# Tuning a nanobody against CcmA

The surface this nanobody covers on CcmA, a cell shape determination protein from Amphibacillus, is a stretch of strands bordered by loops rich in charged residues.

Target sequence: MLNKKKKQKVIETIIGKETVIEGNIKLPTSLRIDGKVYGEIKCEGNVYIGKHGYAEPAIEAKNIIVAGEANGNIIVSEKIQIHAGGKVSGQVQSGGLIIEEGGLFNGNSTIHTPNKHTKKSTESKNKAI

Starting nanobody (VHH): QVQLQESGGGLVQAGGSLRLSCAASGSDIDDKPLGWYRQAPGKEREFVAGISLFSDAKYADSVKGRFTISRDNAKNTVYLQMNSLKPEDTAVYYCAVSEIFDPELIITDEEDYDYWGQGTQVTVSS

Predicted complex (target, then binder):
């Protein structure tokens, strides 16, 4: 009865806590950062910045979770979530920003979804929300 | 690598409430999907609730509207608030953690969970 269901791929690349990277990172997969990265990060997968992780000045990814700290220009095709104790500063473009209680965001956030908030057949006439 | 310990079970009268806690140690769970399962005597273990990294939740039909799963990443803990308890909720409750890294995923398949707690008994008297 042991079925081999397809599992989502685990993180294949981890930058360890004591590691400092100065340079650009490009991955077709996901990245966990427990150390410090100074350079551009471009991942087709997800980026997780651990509690001790730090990244600047640019991150591009599918989803980003920040438990540590990220600064700069952050472009996320889906969602970015800032965990308790996490800090994000700078410019964020995403499909959604989630800030847990105790997370900090200082900067600008732009939602880049192409659709408007059309509830029925027409777009909202009021911009109050 | 992740060790899970449930607490908060016990004996409660029908209609009552309990809050289960599951403390994780050995590794952080804030990058992992979480879930609750239960097993009544003589029955297979069944899905109760699952929660994504983004805190989206899914529930078994039998508990929907009465139970709430939540996570507190700062405390490395997952919770199950159980309200309006019924005798059929009597079971050993298990928390579970998956190593799958997909922030939007809510895992309902038992086989996709990698670590399990020892369980806590919930007994609902009529």
């Amino acid at each position: 009865m042991l079925n081999k269901k397809k599992k989502q791929k685990v993180i294949e690349t981890i930058i360890g806590k004591e590691t400092v990277i100065e340079g650009n990172i490009k991955l077709p997969t996901s990245l966990r950062i427990d150390g410090k990265v100074y350079g551009e990060i471009k991942c087709e997968g997800n980026v997780y910045i651990g509690k001790h992780g730090y990244a600047e000045p640019a991150i591009e990814a599918k989803n980003i979770i920040v438990a540590g700290e990220a600064n700069g220009n952050i472009i996320v095709s889906e969602k970015i979530q800032i965990h308790a104790g996490g800090k994000v500063s700078g410019q964020v473009q995403s499909g959604g920003l989630i800030i847990e209680e105790g997370g900090l965001f200082n900067g600008n956030s732009t939602i880049h979804t192409p659709n408007k908030h059309t509830k029925k057949s027409t777009e909202s006439k009021n911009k109050a929300i | 690598q992740v060790q899970l310990q449930e607490s908060g079970g016990g004996l409660v009268q029908a209609g009552g409430s309990l809050r289960l806690s599951c403390a994780a140690s050995g590794s952080d769970i804030d990058d992992k999907p979480l879930g609750w399962y239960r097993q009544a005597p003589g029955k297979e273990r069944e899905f109760v609730a699952g929660i994504s990294l983004f805190s989206d939740a899914k529930y078994a039909d039998s508990v929907k509207g009465r139970f709430t799963i939540s996570r507190d990443n700062a405390k490395n803990t997952v919770y199950l608030q159980m309200n309006s308890l019924k005798p059929e909720d009597t079971a050993v409750y298990y928390c579970a953690v998956s190593e799958i890294f997909d922030p939007e995923l809510i895992i309902t398949d038992e086989e996709d969970y990698d670590y399990w707690g020892q369980g806590t008994q919930v007994t609902v008297s009529s």

Numbering runs sequentially along each chain, without an antibody scheme. All structures and binding outcomes here are computed, and none has been tested experimentally.

At the start, the binder's CDR1 meets target R32, Y48 and K51. CDR2 lies over target N63, I65, K79 and Q81, while CDR3 reaches N46, Y48 and the lysine-rich N-terminus. Each variant adds one binder mutation to the running best, initially the starting design. Only improvements are carried forward.

## D102N

D102N, in CDR3, is predicted to be tolerated. Aspartate and asparagine both merely graze target N46, so the charge seems to contribute little.

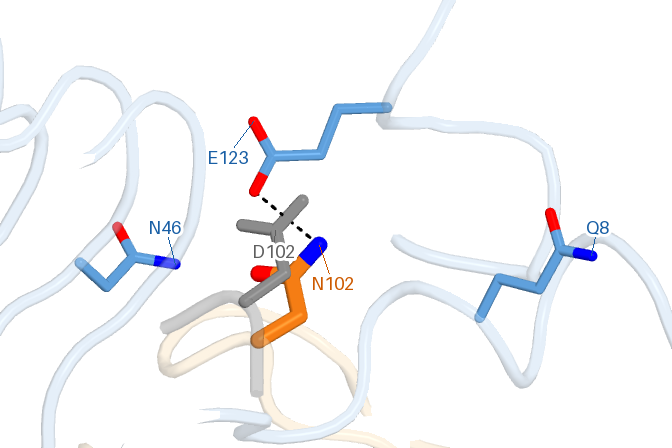
D102N near target Q8 and N46, with the old side chain gray, the new one orange and target residues blue. Dashes in these pictures mark polar contacts in a single prediction; only those that persist from model to model count as bonds in the text.

## L53R

With L53R in CDR2, the modelled interface deteriorates sharply. Leucine rests against target I65, whereas the arginine variant cannot be placed reliably on the target. A long, charged side chain probably suits this nonpolar contact poorly.

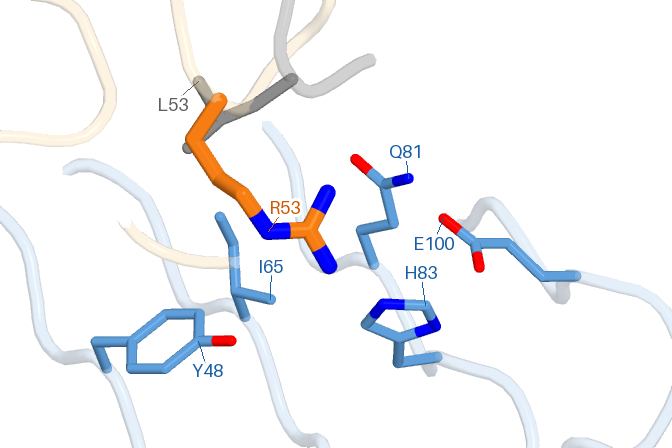
L53R with target Y48, I65 and Q81.

## D114E

The CDR3 mutation D114E leaves predicted binding essentially unchanged. Aspartate forms a salt bridge with target K7; glutamate finds no lasting partner, and the binder shifts. That bridge appears dispensable.

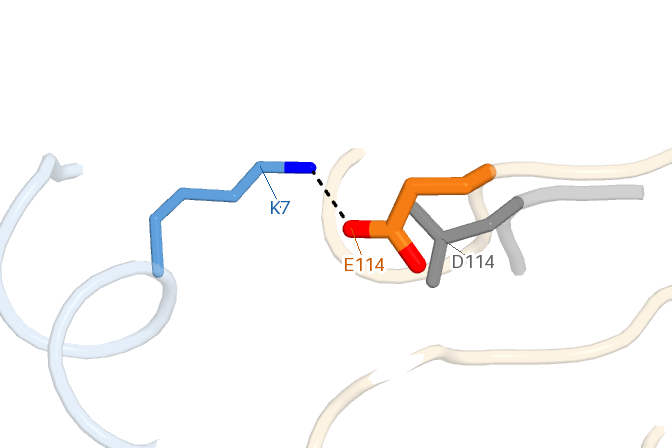
D114E beside target K7.

## F54H

F54H, in CDR2, brings a large predicted loss. Phenylalanine lies against target N63, K79, Q81 and I98, but histidine yields no dependable binding arrangement. Although these neighbours are mostly polar, their side chains also offer carbon surface, which a polar ring may cover less favorably.

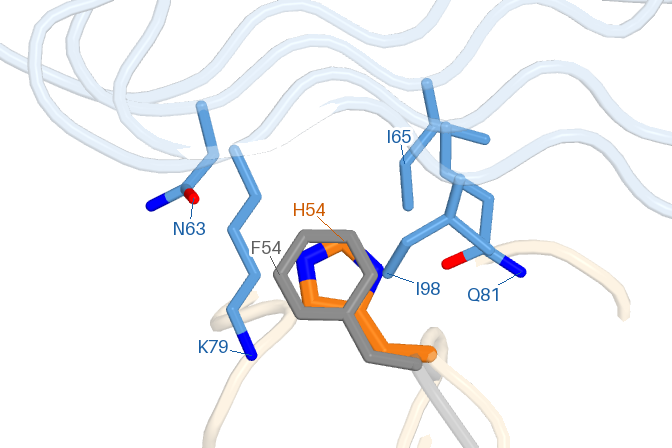
F54H among target N63, K79, Q81 and I98.

## E111Q

E111Q, in CDR3, performs on a par with the running best in silico. Glutamate only brushes target N3 and K5, and glutamine makes no persistent contact. Binder D114 gains a salt bridge to target K6, without evident benefit.

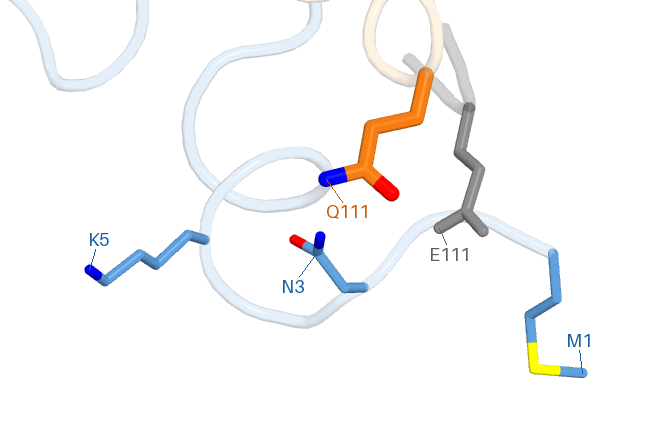
E111Q near target N3 and K5.

## F54L

The CDR2 variant F54L is predicted to bind far better. Leucine keeps phenylalanine's contacts with target N63, K79 and Q81, trades I98 for I65, and forms a backbone hydrogen bond to K79.

The binder also repositions. Its D56 gains a salt bridge with target K79 and its D28 settles against K51, although its F101 leaves S30 and N46, and its framework D72 approaches the like-charged E101. Since histidine is also smaller than phenylalanine, size alone cannot explain the result. A compact, nonpolar side chain plausibly lets the loop seat more closely. F54L joins the running best.

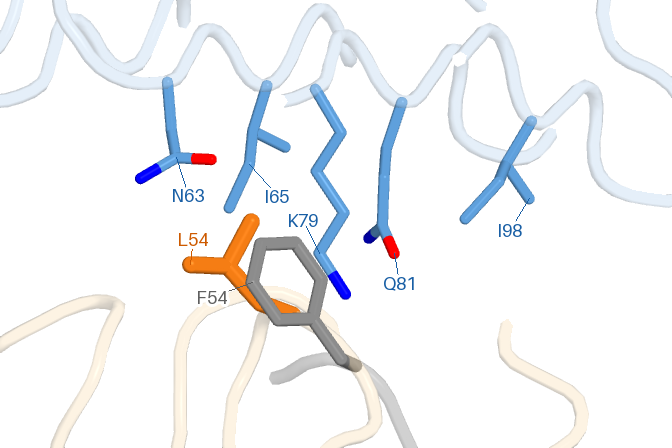
F54L among target N63, I65, K79 and Q81.

## D109E

D109E, in CDR3, makes no appreciable difference to the prediction. The starting design's salt bridge from D109 to target K5 is already absent in the running best, and neither acid holds a contact.

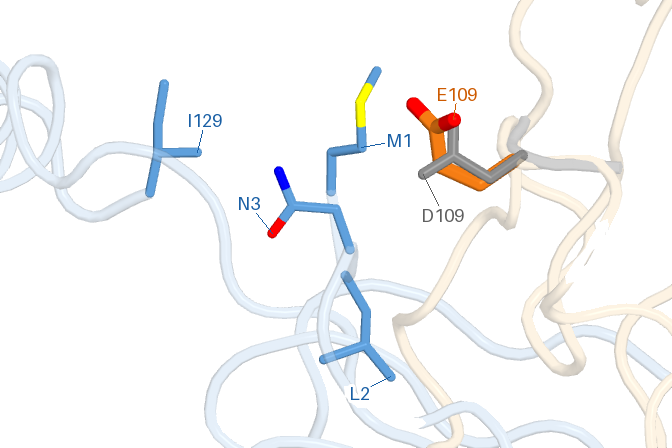
D109E near target M1, L2 and N3.

## D31M

In CDR1, D31M is predicted to be severely damaging. Aspartate sits against target R32 and Y48 and forms a salt bridge with R32. Methionine touches Y48 and I65 instead, and the binder moves. Binder D30 loses its hydrogen bond to target Y48, L53 its backbone hydrogen bond to Q81, and L54 its contact with N63. The charge pair probably helps align both CDR1 and CDR2.

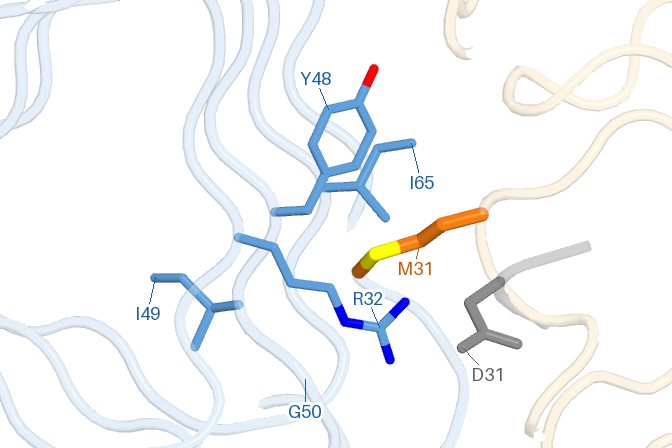
D31M with target R32, Y48 and I65.

## E111Y

E111Y, in CDR3, is neutral in silico. A glancing contact with target K5 becomes an equally light one with K6. As with glutamine, the position seems too peripheral for its chemistry to matter.

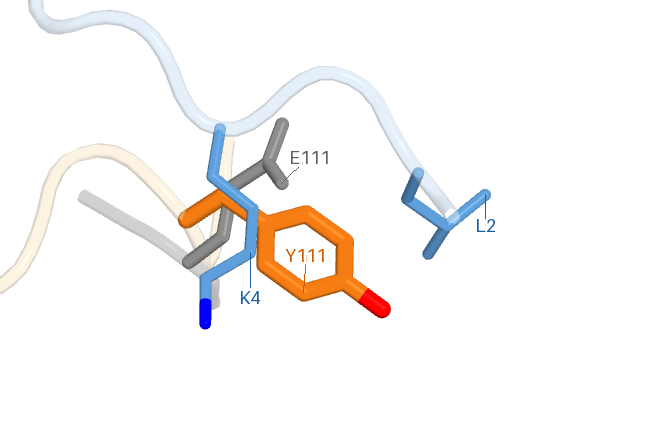
E111Y near target L2 and K4.

## F101W

The CDR3 variant F101W underperforms in silico. Phenylalanine rests on target R32 and Y48; tryptophan retains both and adds I11, S30 and L31. The contacts alone do not explain the loss, though the larger ring may fit awkwardly. Touching more residues need not improve an interface.

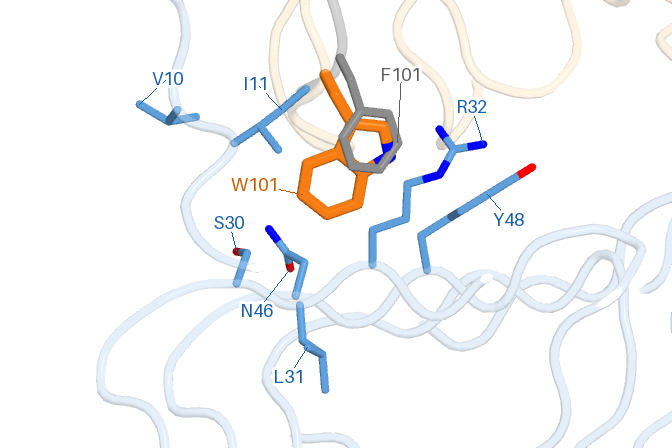
F101W with target I11, S30, L31, R32 and Y48.

## F101V

F101V, at the same CDR3 position, is predicted to bind much worse. Valine loses target Y48 and only skims K9, V10, I11 and R32. Binder L53 picks up target Y48, but L54 loses Q81. Valine is probably too short to replace a flat ring spanning the arginine and tyrosine.

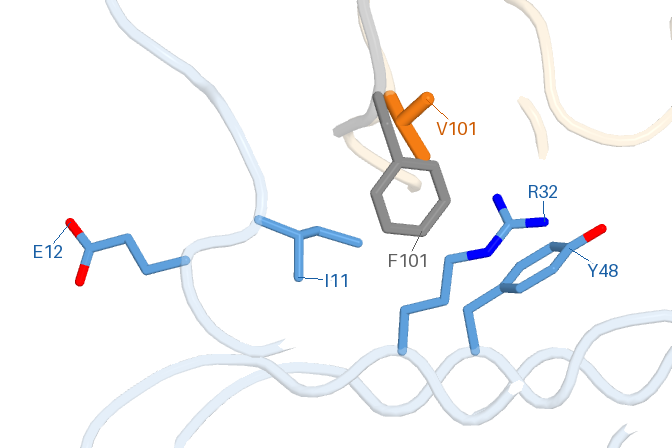
F101V with target I11, R32 and Y48.

## T108V

The modelled interface holds level with T108V in CDR3. The binder shifts, but neither threonine nor the similarly shaped valine engages the target consistently, so the hydroxyl appears unimportant.

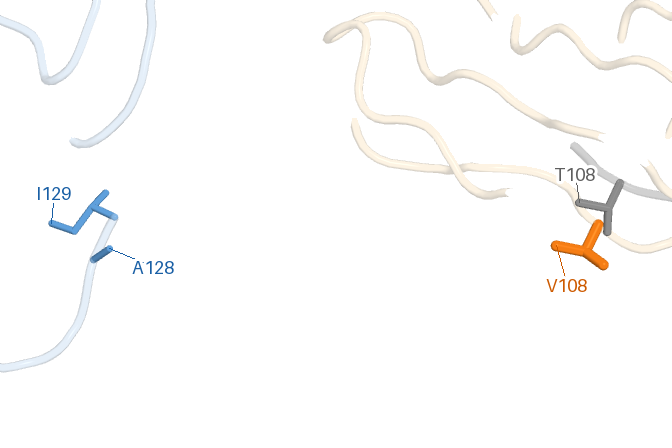
T108V near target A128 and I129.

## P103M

P103M, in CDR3, delivers a clear predicted gain. In the running best, proline contacts only target N46. Methionine keeps that contact and extends across V47, Y48, N63, I64 and I65, while binder L53 also comes to rest on target Y48. The long, flexible, nonpolar side chain likely fills space over the strands that proline leaves open. P103M is carried forward alongside F54L.

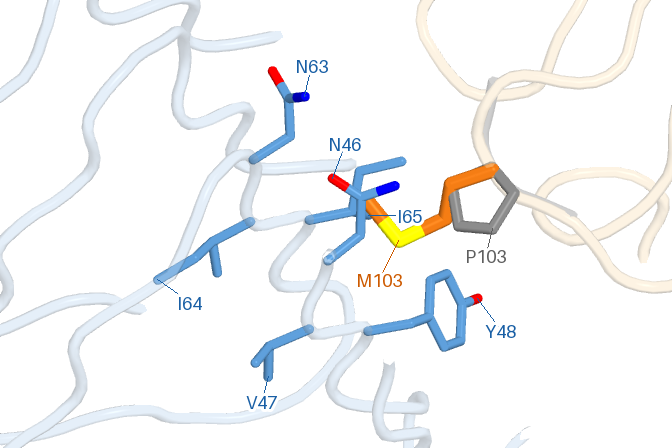
P103M with target N46, V47, Y48, N63, I64 and I65.

## Y113W

Y113W, in CDR3, yields neither a predicted gain nor a loss. Both aromatic side chains lack a stable target contact, so the larger ring apparently has nothing to cover.

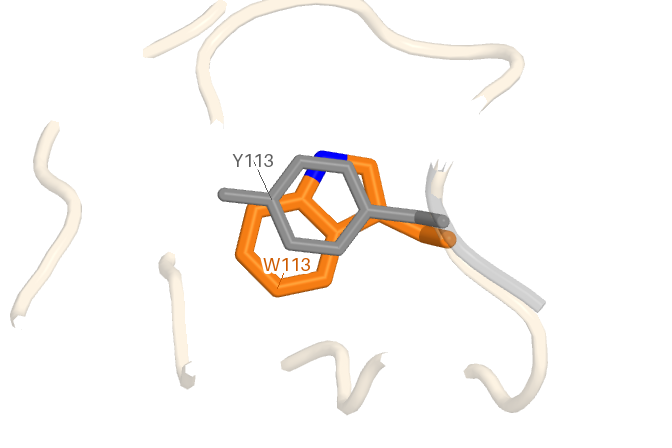
Y113W, with no target residue close enough to be drawn.

## D112G

The CDR3 mutation D112G is predicted to be tolerated. Aspartate lies against target K7 and forms a salt bridge, whereas glycine scarcely reaches it. Unlike the bridge to target R32, this one seems expendable, perhaps because the lysine-rich terminus is mobile and exposed to water.

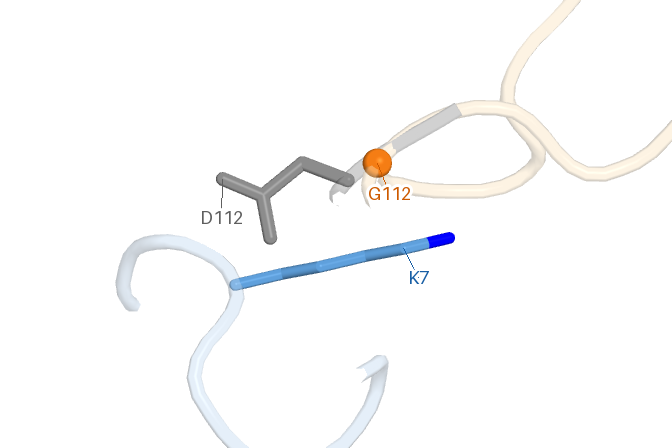
D112G beside target K7.

## D102Y

The modelled interface deteriorates with D102Y in CDR3. Both residues contact target V10, but other interactions change. Binder D30 gains a hydrogen bond to target H83, while L53 loses Y48, L54 loses Q81, and E104 loses its hydrogen bond to N63. Asparagine was tolerated here earlier, so bulk is a likelier cause than the missing charge.

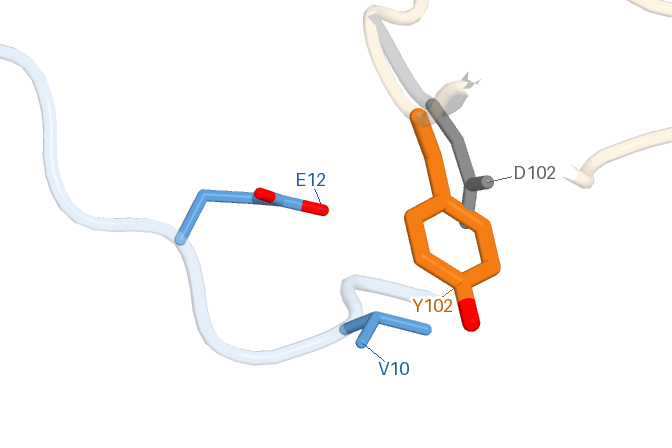
D102Y near target V10 and E12.

## D112E

D112E, in CDR3, is predicted to bind about as well as the running best. The binder shifts, and the salt bridge with target K7 gives way to packing against K6. Together with the glycine result, this suggests that no particular lysine pairing is needed here.

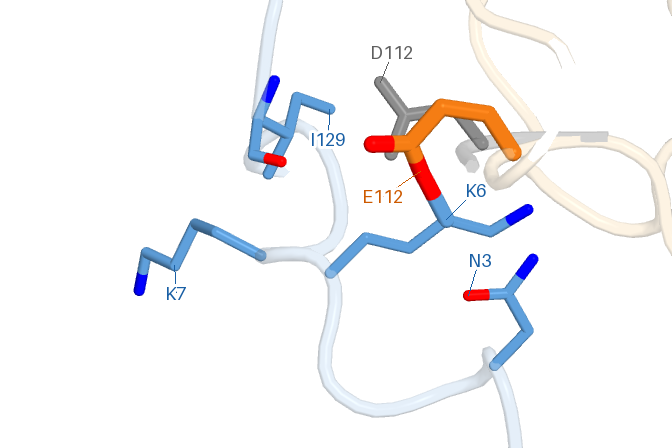
D112E near target K6 and K7.

## F101R

A large predicted loss follows F101R in CDR3. Phenylalanine's packing on target R32 and Y48 disappears; arginine touches I11 and brings its positive charge close to R32. Lost packing and repulsion probably both contribute. Phenylalanine outperforms the larger, smaller and charged alternatives in silico.

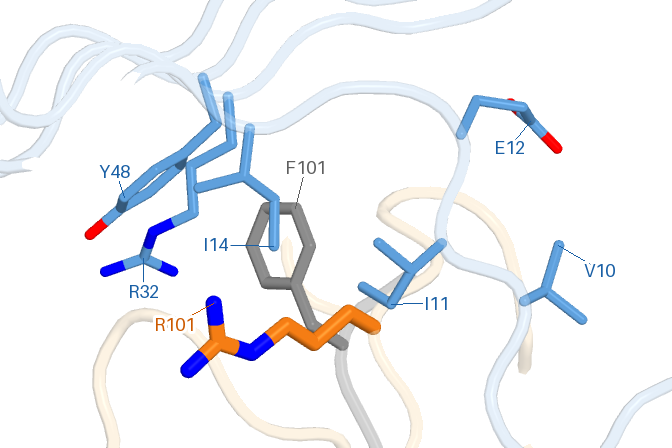
F101R with target I11, R32 and Y48.

## The resulting design

The best design overall combines F54L and P103M. It is predicted to bind far better than the starting nanobody, with a confidently modelled interface.

Final sequence: QVQLQESGGGLVQAGGSLRLSCAASGSDIDDKPLGWYRQAPGKEREFVAGISLLSDAKYADSVKGRFTISRDNAKNTVYLQMNSLKPEDTAVYYCAVSEIFDMELIITDEEDYDYWGQGTQVTVSS

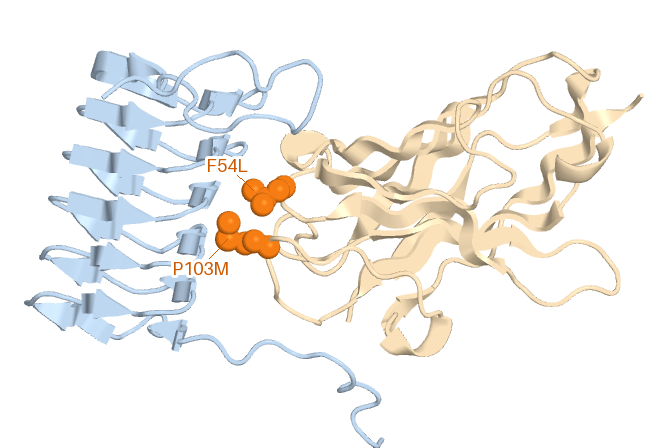
The final complex, with the target pale blue, the binder pale orange and the side chains of F54L and P103M as orange spheres.

## What this target wants from a binder

The predictions favor well-fitted nonpolar side chains over the target's strands. Binder position 54 does best with leucine, covering target N63, I65, K79 and Q81 while its backbone hydrogen bonds to K79 and Q81. Position 103 favors methionine, spanning the target segments N46–Y48 and N63–I65. Position 101 favors phenylalanine against target R32 and Y48, and position 53 favors leucine, also on Y48, over arginine.

Among the charged residues, binder D31 has the strongest support, as the partner of target R32. The final model also pairs binder D28, D56 and E104 with target K51, K79 and K62, respectively, although no variant tests these bridges individually.

The predictions argue against arginine at binder position 53 or 101, histidine at 54, methionine in place of the acid at 31, a larger ring or a short side chain at 101, and a bulky ring at 102. The changes tried at 108, 109 and 111–114 have little predicted effect, so the strand surface around target Y48 and I65 looks more rewarding than the lysine-rich terminus.